A tryptophan stands out in this site on the bacterial very short patch repair endonuclease, where it sits in a helix among other aromatic residues and many basic side chains. The binder was a 94-residue minibinder. All structures and effects described here came from computational prediction, and none was confirmed by experiment.

Target sequence: MDRMTPDERSRLMSRIRCKDTSPEMVVRRAVHALGFRYRLHVDKLPGRPDLVFSGRRKVIFVHGCFWHRHEGCRFAYMPKTRHEFWSAKLERNRERDREVIHRLNEAGWKVMVVWECETREGAALKESLRRFLVE

Starting binder: NEKEVMKELSELVKKDFKEIYKVKYGDDVDVDEYTVEVFEIDEEEAKNMLENMESWYVKEDEDGIVYYMLSSNGEFPAVVDYDGRKFLAFIEKR

The predicted pose of the binder on its target:
């Protein structure tokens, strides 16, 4: 099967974009504004945390509310189609998340989970981040 | 045919994953450590997912595949638009 022509490819590449307001970016900016240093991509920690503070032995995960099943959250709806598939897949995600946090805790890391919906709570988010990182 | 489209799409998604991973983590990935599952979904399901979940990255590749990468940890779920059809792609470590 033929691939896209050079002209079609050029037109396609011009539509590539990155969403600047992603939950991960919101948390990174908030942490940076609070004056904390963190690393991305630093090692093979369980679950590959989104932010790693090695000197403080702390990590932050930024979780999508749907995929990670934020209890009580409107974004954690359950799809009506293919319900058995979704239930099994999403429950496996929950189990994996618990296992990851457990392994990190056993290795002496403190773990914070920031939910996608919480990244919309500006001042409250910054306060919870500051509390976690100082204490 | 349909089976060939799904096979081709799965292979293209896996190839694009290297760039997607590098955008998120800044590192290269061994793509053979991951599996890719792709499911066709209808327009309403795609709309519901995109309205109720945030995309952290939107990419259109050279083959006309548009990825709406959804927030996750350790997985790389995406709503995918290809050839006028909607799919859910799920990339996770073996």
């Amino acid at each position: 099967m033929d691939r896209m022509t050079p002209d079609e490819r050029s037109r396609l590449m011009s539509r590539i974009r990155c969403k600047d307001t992603s939950p991960e970016m919101v948390v990174r900016r908030a942490v940076h504004a609070l004056g904390f240093r963190y690393r991305l991509h630093v090692d093979k920690l369980p679950g590959r945390p989104d932010l790693v503070f090695s000197g403080r032995r702390k990590v932050i995960f930024v979780h999508g509310c749907f995929w990670h099943r934020h209890e009580g959250c409107r974004f954690a709806y359950m799809p009506k189609t293919r319900h058995e598939f979704w239930s099994a897949k999403l429950e496996r995600n929950r189990e994996r998340d618990r296992e990851v946090i457990h392994r990190l805790n056993e290795a002496g890391w403190k773990v914070m989970v920031v939910w996608e919906c919480e990244t919309r709570e500006g001042a409250a988010l910054k306060e919870s981040l500051r509390r976690f990182l100082v204490e | 045919n349909e089976k060939e489209v799904m096979k081709e799409l799965s292979e293209l998604v896996k190839k694009d994953f290297k760039e997607i991973y590098k955008v998120k983590y800044g590192d290269d990935v061994d793509v053979d450590e991951y599996t890719v599952e792709v499911f066709e979904i209808d327009e309403e399901e795609a709309k519901n997912m995109l309205e109720n979940m945030e995309s952290w990255y939107v990419k259109e590749d050279e083959d006309g595949i548009v990825y709406y990468m959804l927030s996750s940890n350790g997985e790389f779920p995406a709503v995918v638009d290809y050839d006028g059809r909607k799919f859910l792609a799920f990339i996770e470590k073996r």

In the starting model, that tryptophan, the target's W67, lay against the binder's M53, L70, P77, L88 and F90. Each step edited the best design so far, called the reference, and was compared with it. Edits always refer to binder residues.

## Step 1: Position 61

D61L, in strand 2, raised predicted affinity and was carried forward. Neither the aspartate nor the leucine made a steady contact with the target, so the contacts did not explain the gain.

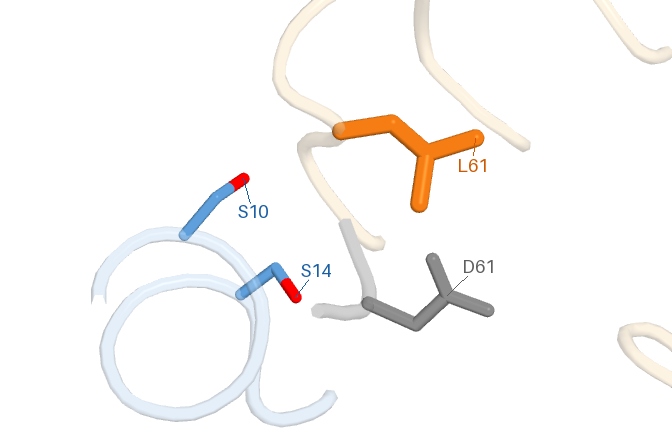
D61L near target S10 and S14, with the old binder laid onto the new pose; in the close-ups, old side chains are gray, new ones orange and target residues blue. In every panel, a dashed line is a polar contact in that particular model; some don't hold up in repeat predictions, and the text doesn't count them.

## Step 2: Positions 45, 58, 62 and 72

Together, E45Q, V58G, E62L and S72G were predicted to impair binding severely and were discarded. The variant could not be placed reliably on the target. In strand 2, V58 had rested against target K19 and formed a backbone hydrogen bond with target R17, while the other three residues had made little or no contact. A flexible glycine may have loosened that strand pairing, although no edit was tested alone.

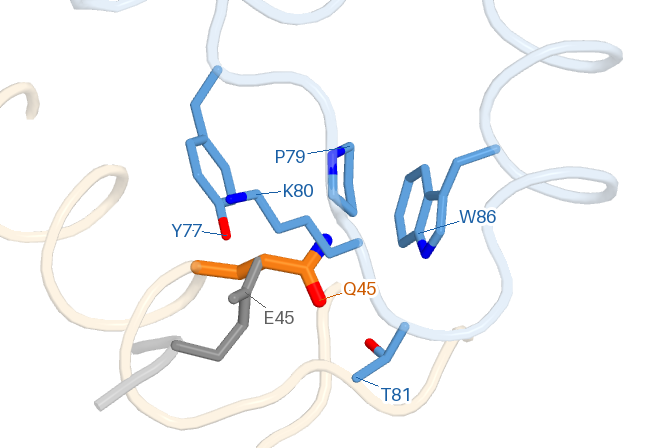
E45Q beside target Y77, P79, K80, T81 and W86.

## Step 3: Positions 57 and 60

The strand 2 pair Y57E and E60F underperformed badly in silico, leaving the reference unchanged. Y57 had packed against target I16 and C18, whereas E60 had no stable partner. Exchanging an aromatic ring for a carboxylate would plausibly weaken that packing, but the new binding geometry was too uncertain to show this.

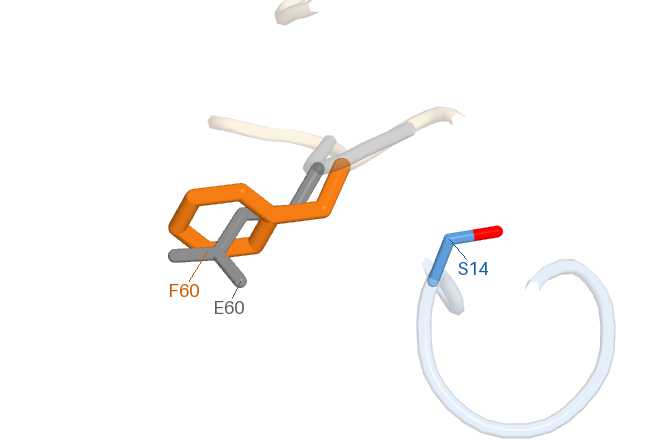
E60F near target S14, with the variant laid onto the earlier design's pose.

## Step 4: Positions 39 and 70

F39Y with L70V left predicted affinity essentially unchanged, and neither was kept. In strand 1, F39 had lain against target R82 and F85; the tyrosine retained R82 and reached target W86, adding a hydrogen bond to it. Position 70, in strand 3, lost a marginal contact with target E24. Elsewhere, binder W56 met that glutamate and binder M49 lost its backbone hydrogen bond to target Y77, so gains and losses may have cancelled.

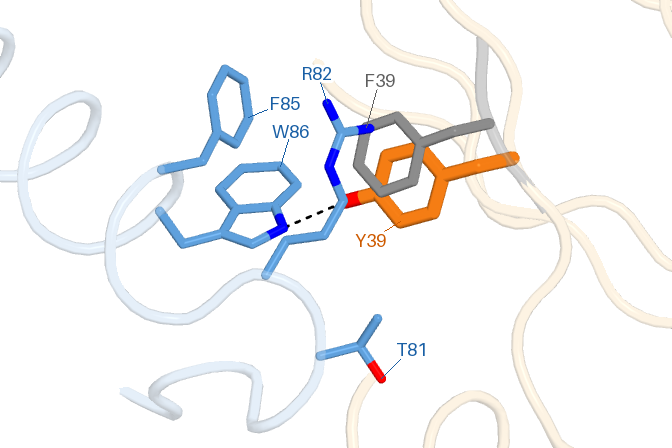
F39Y among target T81, R82, F85 and W86.

## Step 5: Positions 24, 37, 57 and 88

The combination of K24L, E37K, Y57R and L88D was predicted to diminish binding and was dropped. It gave no dependable model of the complex. K24, in helix 1, had formed salt bridges with target E24 and D50; Y57 had covered target I16 and C18; and L88, in strand 5, had leaned on target W86. E37 had only grazed target F85. Removing a paired charge or putting charges at packing positions could each have contributed.

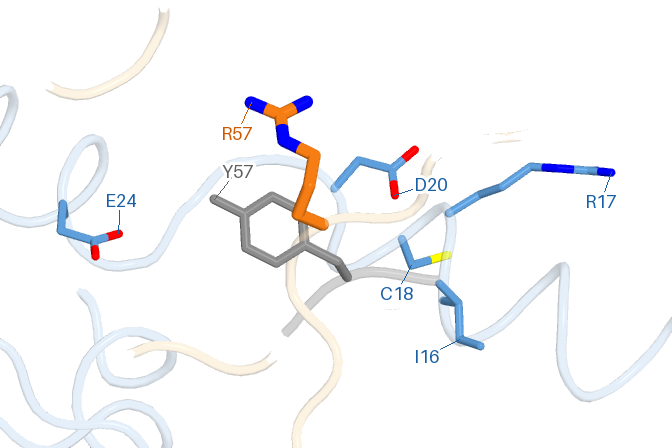
Y57R beside target I16, R17, C18, D20 and E24.

## Step 6: Positions 41 and 73

Predicted affinity was higher with the loop edits I41D and N73Y, which both entered the reference. N73 had touched target H68 and hydrogen-bonded to target D97. The larger tyrosine packed against H68, R96 and D97, and bonded to both the side chain and backbone of D97. Position 41 had no steady contact in either form, but as the binder shifted, its D42 engaged target T81 and R82. Binder K24 meanwhile lost its salt bridge to target D50. This step alone could not apportion the credit.

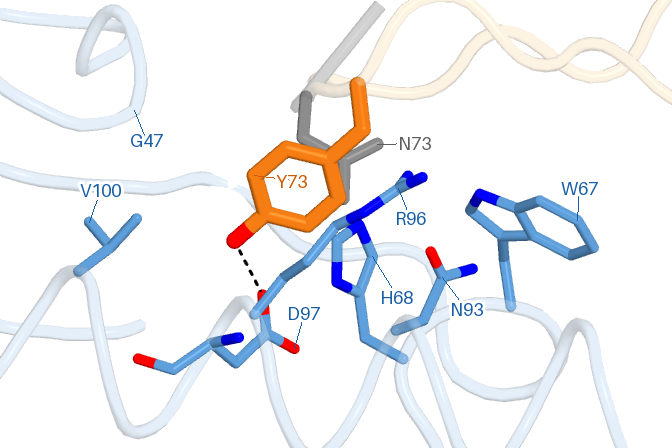
N73Y among target W67, H68, N93, R96, D97 and V100.

## Step 7: Position 75

E75R, in strand 4, had a negative predicted effect and was rejected. The glutamate had packed against target W67 and formed salt bridges with target K89 and R96. In a shifted pose, the arginine still touched W67 and hydrogen-bonded to target N93, but it brought positive charge close to target K89, R92 and R96. Repulsion in place of attraction was the likely cost.

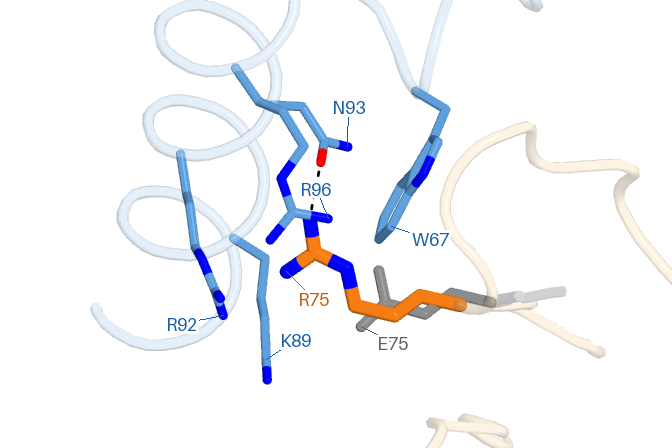
E75R facing target W67, K89, R92, N93 and R96.

## Step 8: Positions 55 and 59

S55K and K59D together made no appreciable difference in silico, and the reference stood. The loop residue S55 had contacted target P23 and hydrogen-bonded to target E116, whereas the lysine merely brushed target C18. In strand 2, K59 had scarcely reached target S14, but the aspartate formed a salt bridge with target R15 and packed against target I16. One set of interactions appeared to have been traded for another.

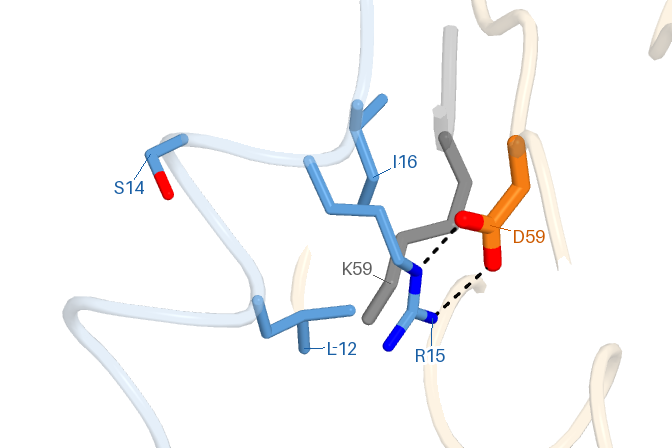
K59D beside target L12, S14, R15 and I16.

## Step 9: Positions 69, 75, 77 and 90

A variant carrying M69L, E75A, P77S and F90M underperformed in silico and was set aside. The alanine gave up the glutamate's packing and salt bridges. Serine at 77, in strand 4, kept target W67 but lost W86, and methionine at 90, in strand 5, kept both tryptophans but lost target F85 and K89. Position 69, in strand 3, moved from target F66 to W67 as the binder shifted. Thinner coverage of this aromatic and basic patch may have been responsible.

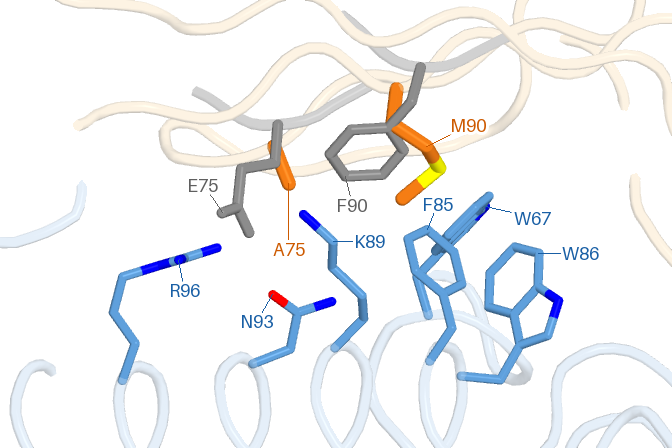
F90M and E75A near target W67, F85, W86, K89, N93 and R96.

## Step 10: Positions 19 and 61

E19L and L61N were jointly predicted to boost binding, and both were adopted. Position 19, in helix 1, had no steady contact before or after, and position 61 lost only a faint touch on target L12 and M13. The binder repositioned, gaining backbone hydrogen bonds from its Y25 to target H41 and its L50 to target R15, while losing other contacts. The edited residues' own contacts offered no explanation.

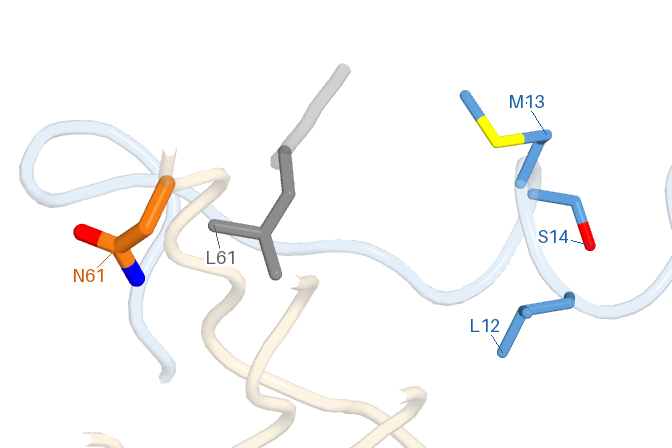
L61N near target L12, M13 and S14.

## Step 11: Position 73

Reverting with Y73N lowered predicted affinity, so the tyrosine stayed. It had packed against target H68, N93, R96 and D97 and hydrogen-bonded to D97. In a shifted pose, the asparagine bonded to target W67 and N93 and still touched R96, but lost H68 and D97. This single edit supported a contribution from the tyrosine in step 6, probably because it combined a broad ring with a far-reaching hydroxyl.

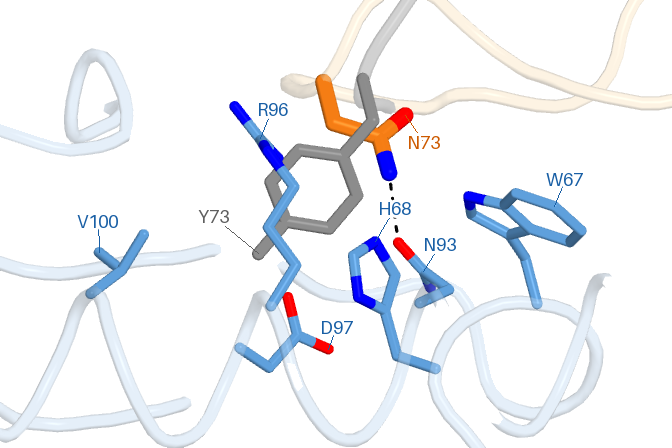
Y73N among target W67, H68, N93, R96, D97 and V100.

## Step 12: Position 24

On its own, K24V was predicted to impair binding and was not retained. The lysine had packed against target E24 and formed a salt bridge with it; the short, neutral valine made no steady contact. The binder moved, and its L19 settled against target L12, R15 and I16, but this apparently did not compensate for the lost charge pair and other contacts.

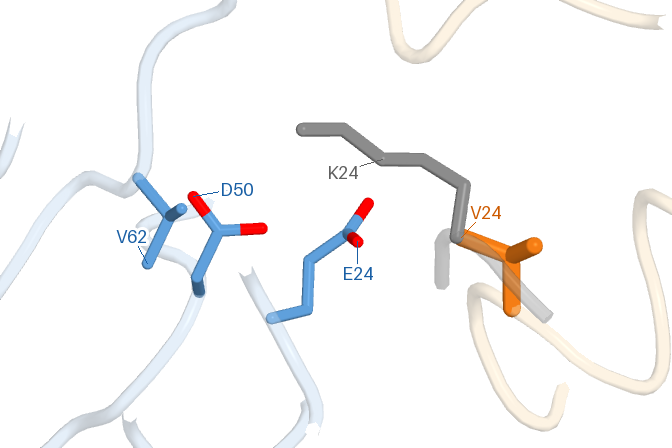
K24V near target E24, D50 and V62.

## Step 13: Positions 52 and 69

Predicted affinity was much lower with N52V and M69S, and both were discarded. In helix 2, the valine kept the asparagine's contact with target Y77 and added target F75. The serine, however, lost the methionine's packing against target F66, and the pose changed. Shortening position 69 was a plausible cause, although binder M49 took up contact with F66 and the edits were not separated.

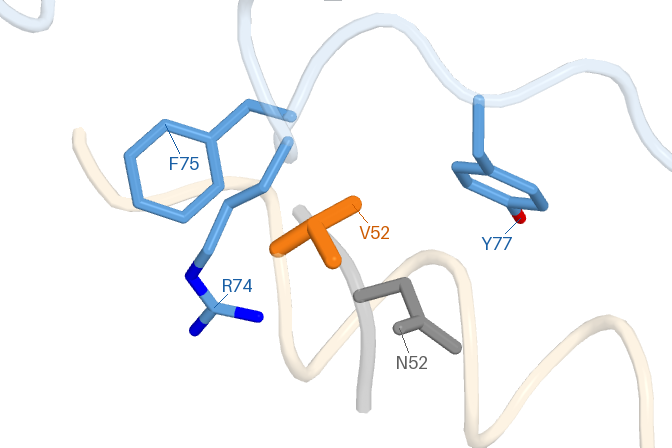
N52V beside target R74, F75 and Y77.

## Step 14: Positions 48, 57, 69 and 70

The predicted effect of N48V, Y57P, M69A and L70G was strongly negative, and the reference was kept. Position 48, in helix 2, still lay against target Y77, and position 57 only skimmed the target in either form. Truncating M69 and L70 removed their packing against target F66 and P23, respectively, and the binder shifted. Proline and glycine also tend to destabilize strands, so the fold itself may have suffered.

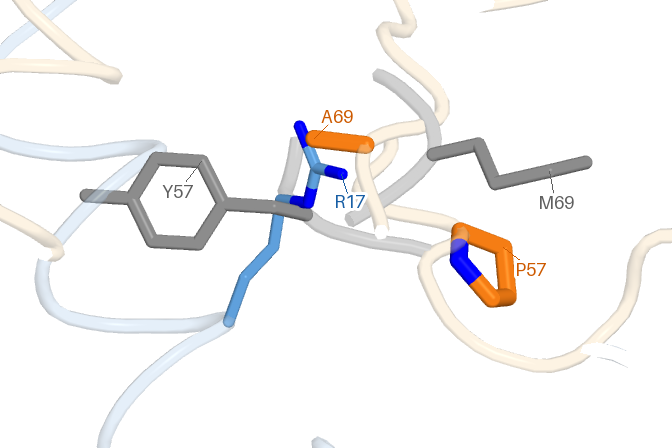
Y57P and M69A with target R17, the old binder laid onto the new pose.

## Step 15: Position 88

L88K alone was predicted to diminish binding sharply and was rejected. The leucine had made only light contact with target W86, yet the variant could not be positioned with any certainty. Together with L88D in step 5, this suggested that charge of either sign was poorly tolerated here, perhaps because the leucine supported the binder's own packing.

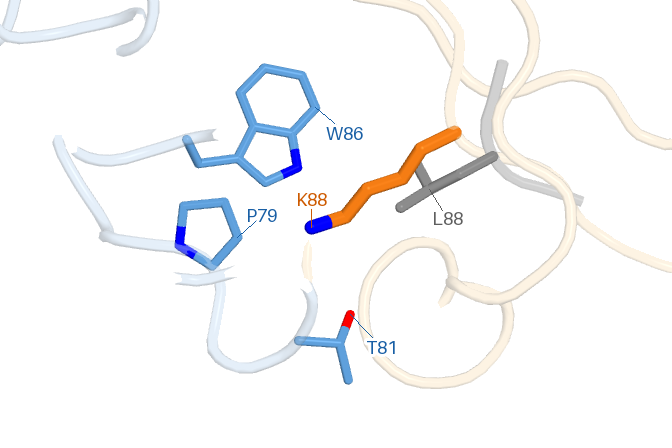
L88K near target P79, T81 and W86.

## Step 16: Positions 12, 61, 75 and 77

With L12I, N61L, E75Q and P77L, the design outperformed the reference in silico and replaced it. Positions 12, in helix 1, and 61 had no steady contacts before or after. The glutamine gave up salt bridges to target K89, R92 and R96, but stayed against W67 and hydrogen-bonded to N93. Leucine at 77 packed against target W67 and W86, as proline had. The pose shifted, bringing binder D16 and I20 onto target I16. No single edit could be credited, but a negative charge at 75 was evidently dispensable in this setting.

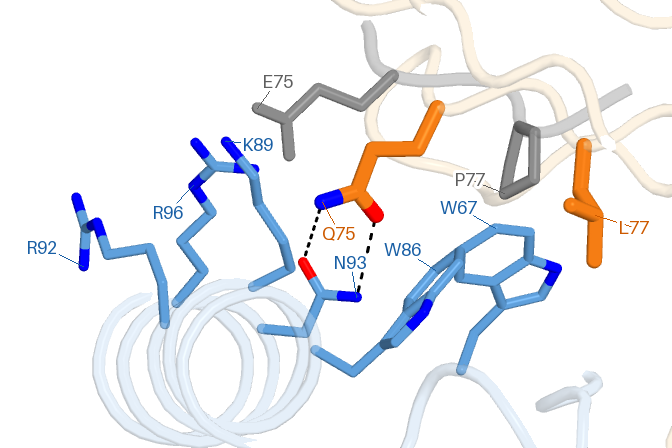
E75Q and P77L beside target W67, W86, K89, R92, N93 and R96.

## Step 17: Positions 41, 69, 75 and 92

D41N, M69Y, Q75I and E92K together gave a far lower predicted affinity and were not adopted. The variant's placement was unreliable. In the reference, D41 had formed a salt bridge with target R82, and E92, in strand 5, another with target K89. M69 and Q75 had flanked target W67, with Q75 also bonding to N93. Removing acidic partners and adding a lysine opposite a basic surface may have contributed.

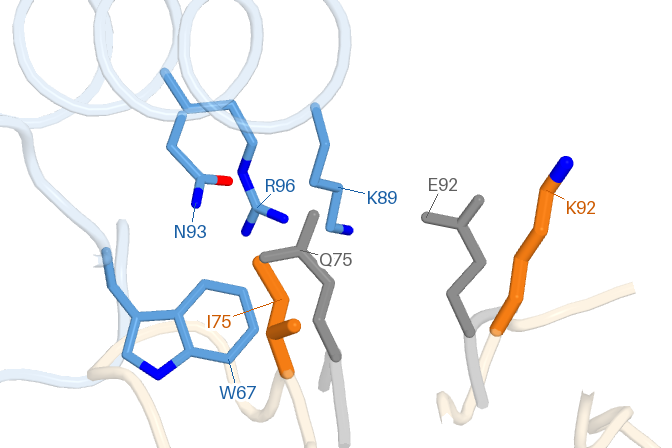
Q75I and E92K near target W67, K89, N93 and R96.

## The resulting interface

The best design came from step 16, with a confidently modelled interface and a predicted affinity far above that of the start. It carried L12I, E19L, I41D, D61L, N73Y, E75Q and P77L.

Final binder: NEKEVMKELSEIVKKDFKLIYKVKYGDDVDVDEYTVEVFEDDEEEAKNMLENMESWYVKELEDGIVYYMLSSYGQFLAVVDYDGRKFLAFIEKR

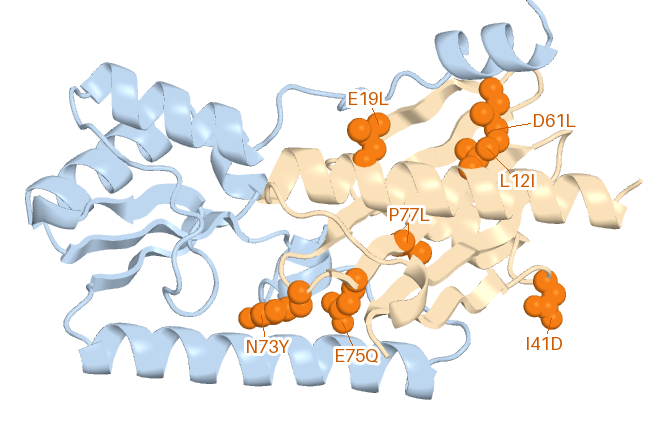
The whole final complex, with the target pale blue, the binder pale orange and side chains that differ from the start as orange spheres.

The predictions favored nonpolar coverage of the target's aromatic patch around W67, F85 and W86, supplied by binder M69, L77 and F90, while binder M49 and M53 lay against target Y77. Single edits gave the clearest evidence: tyrosine at binder position 73 to reach target H68 and D97, lysine at 24 to pair with target E24, and leucine rather than lysine at 88. Position 75 accommodated glutamate or glutamine, but arginine facing the target's basic helix was disfavored.

Less directly, the models favored acidic residues at binder 41, 42 and 92, opposite target R82 and K89, and an intact strand 2, with binder Y57 against target I16 and C18 and binder V58 paired with the backbone of target R17. Designs that shortened position 69, charged position 57, or introduced glycine or proline into strands all fared worse in silico, although always alongside other edits, so those changes are tentatively best avoided.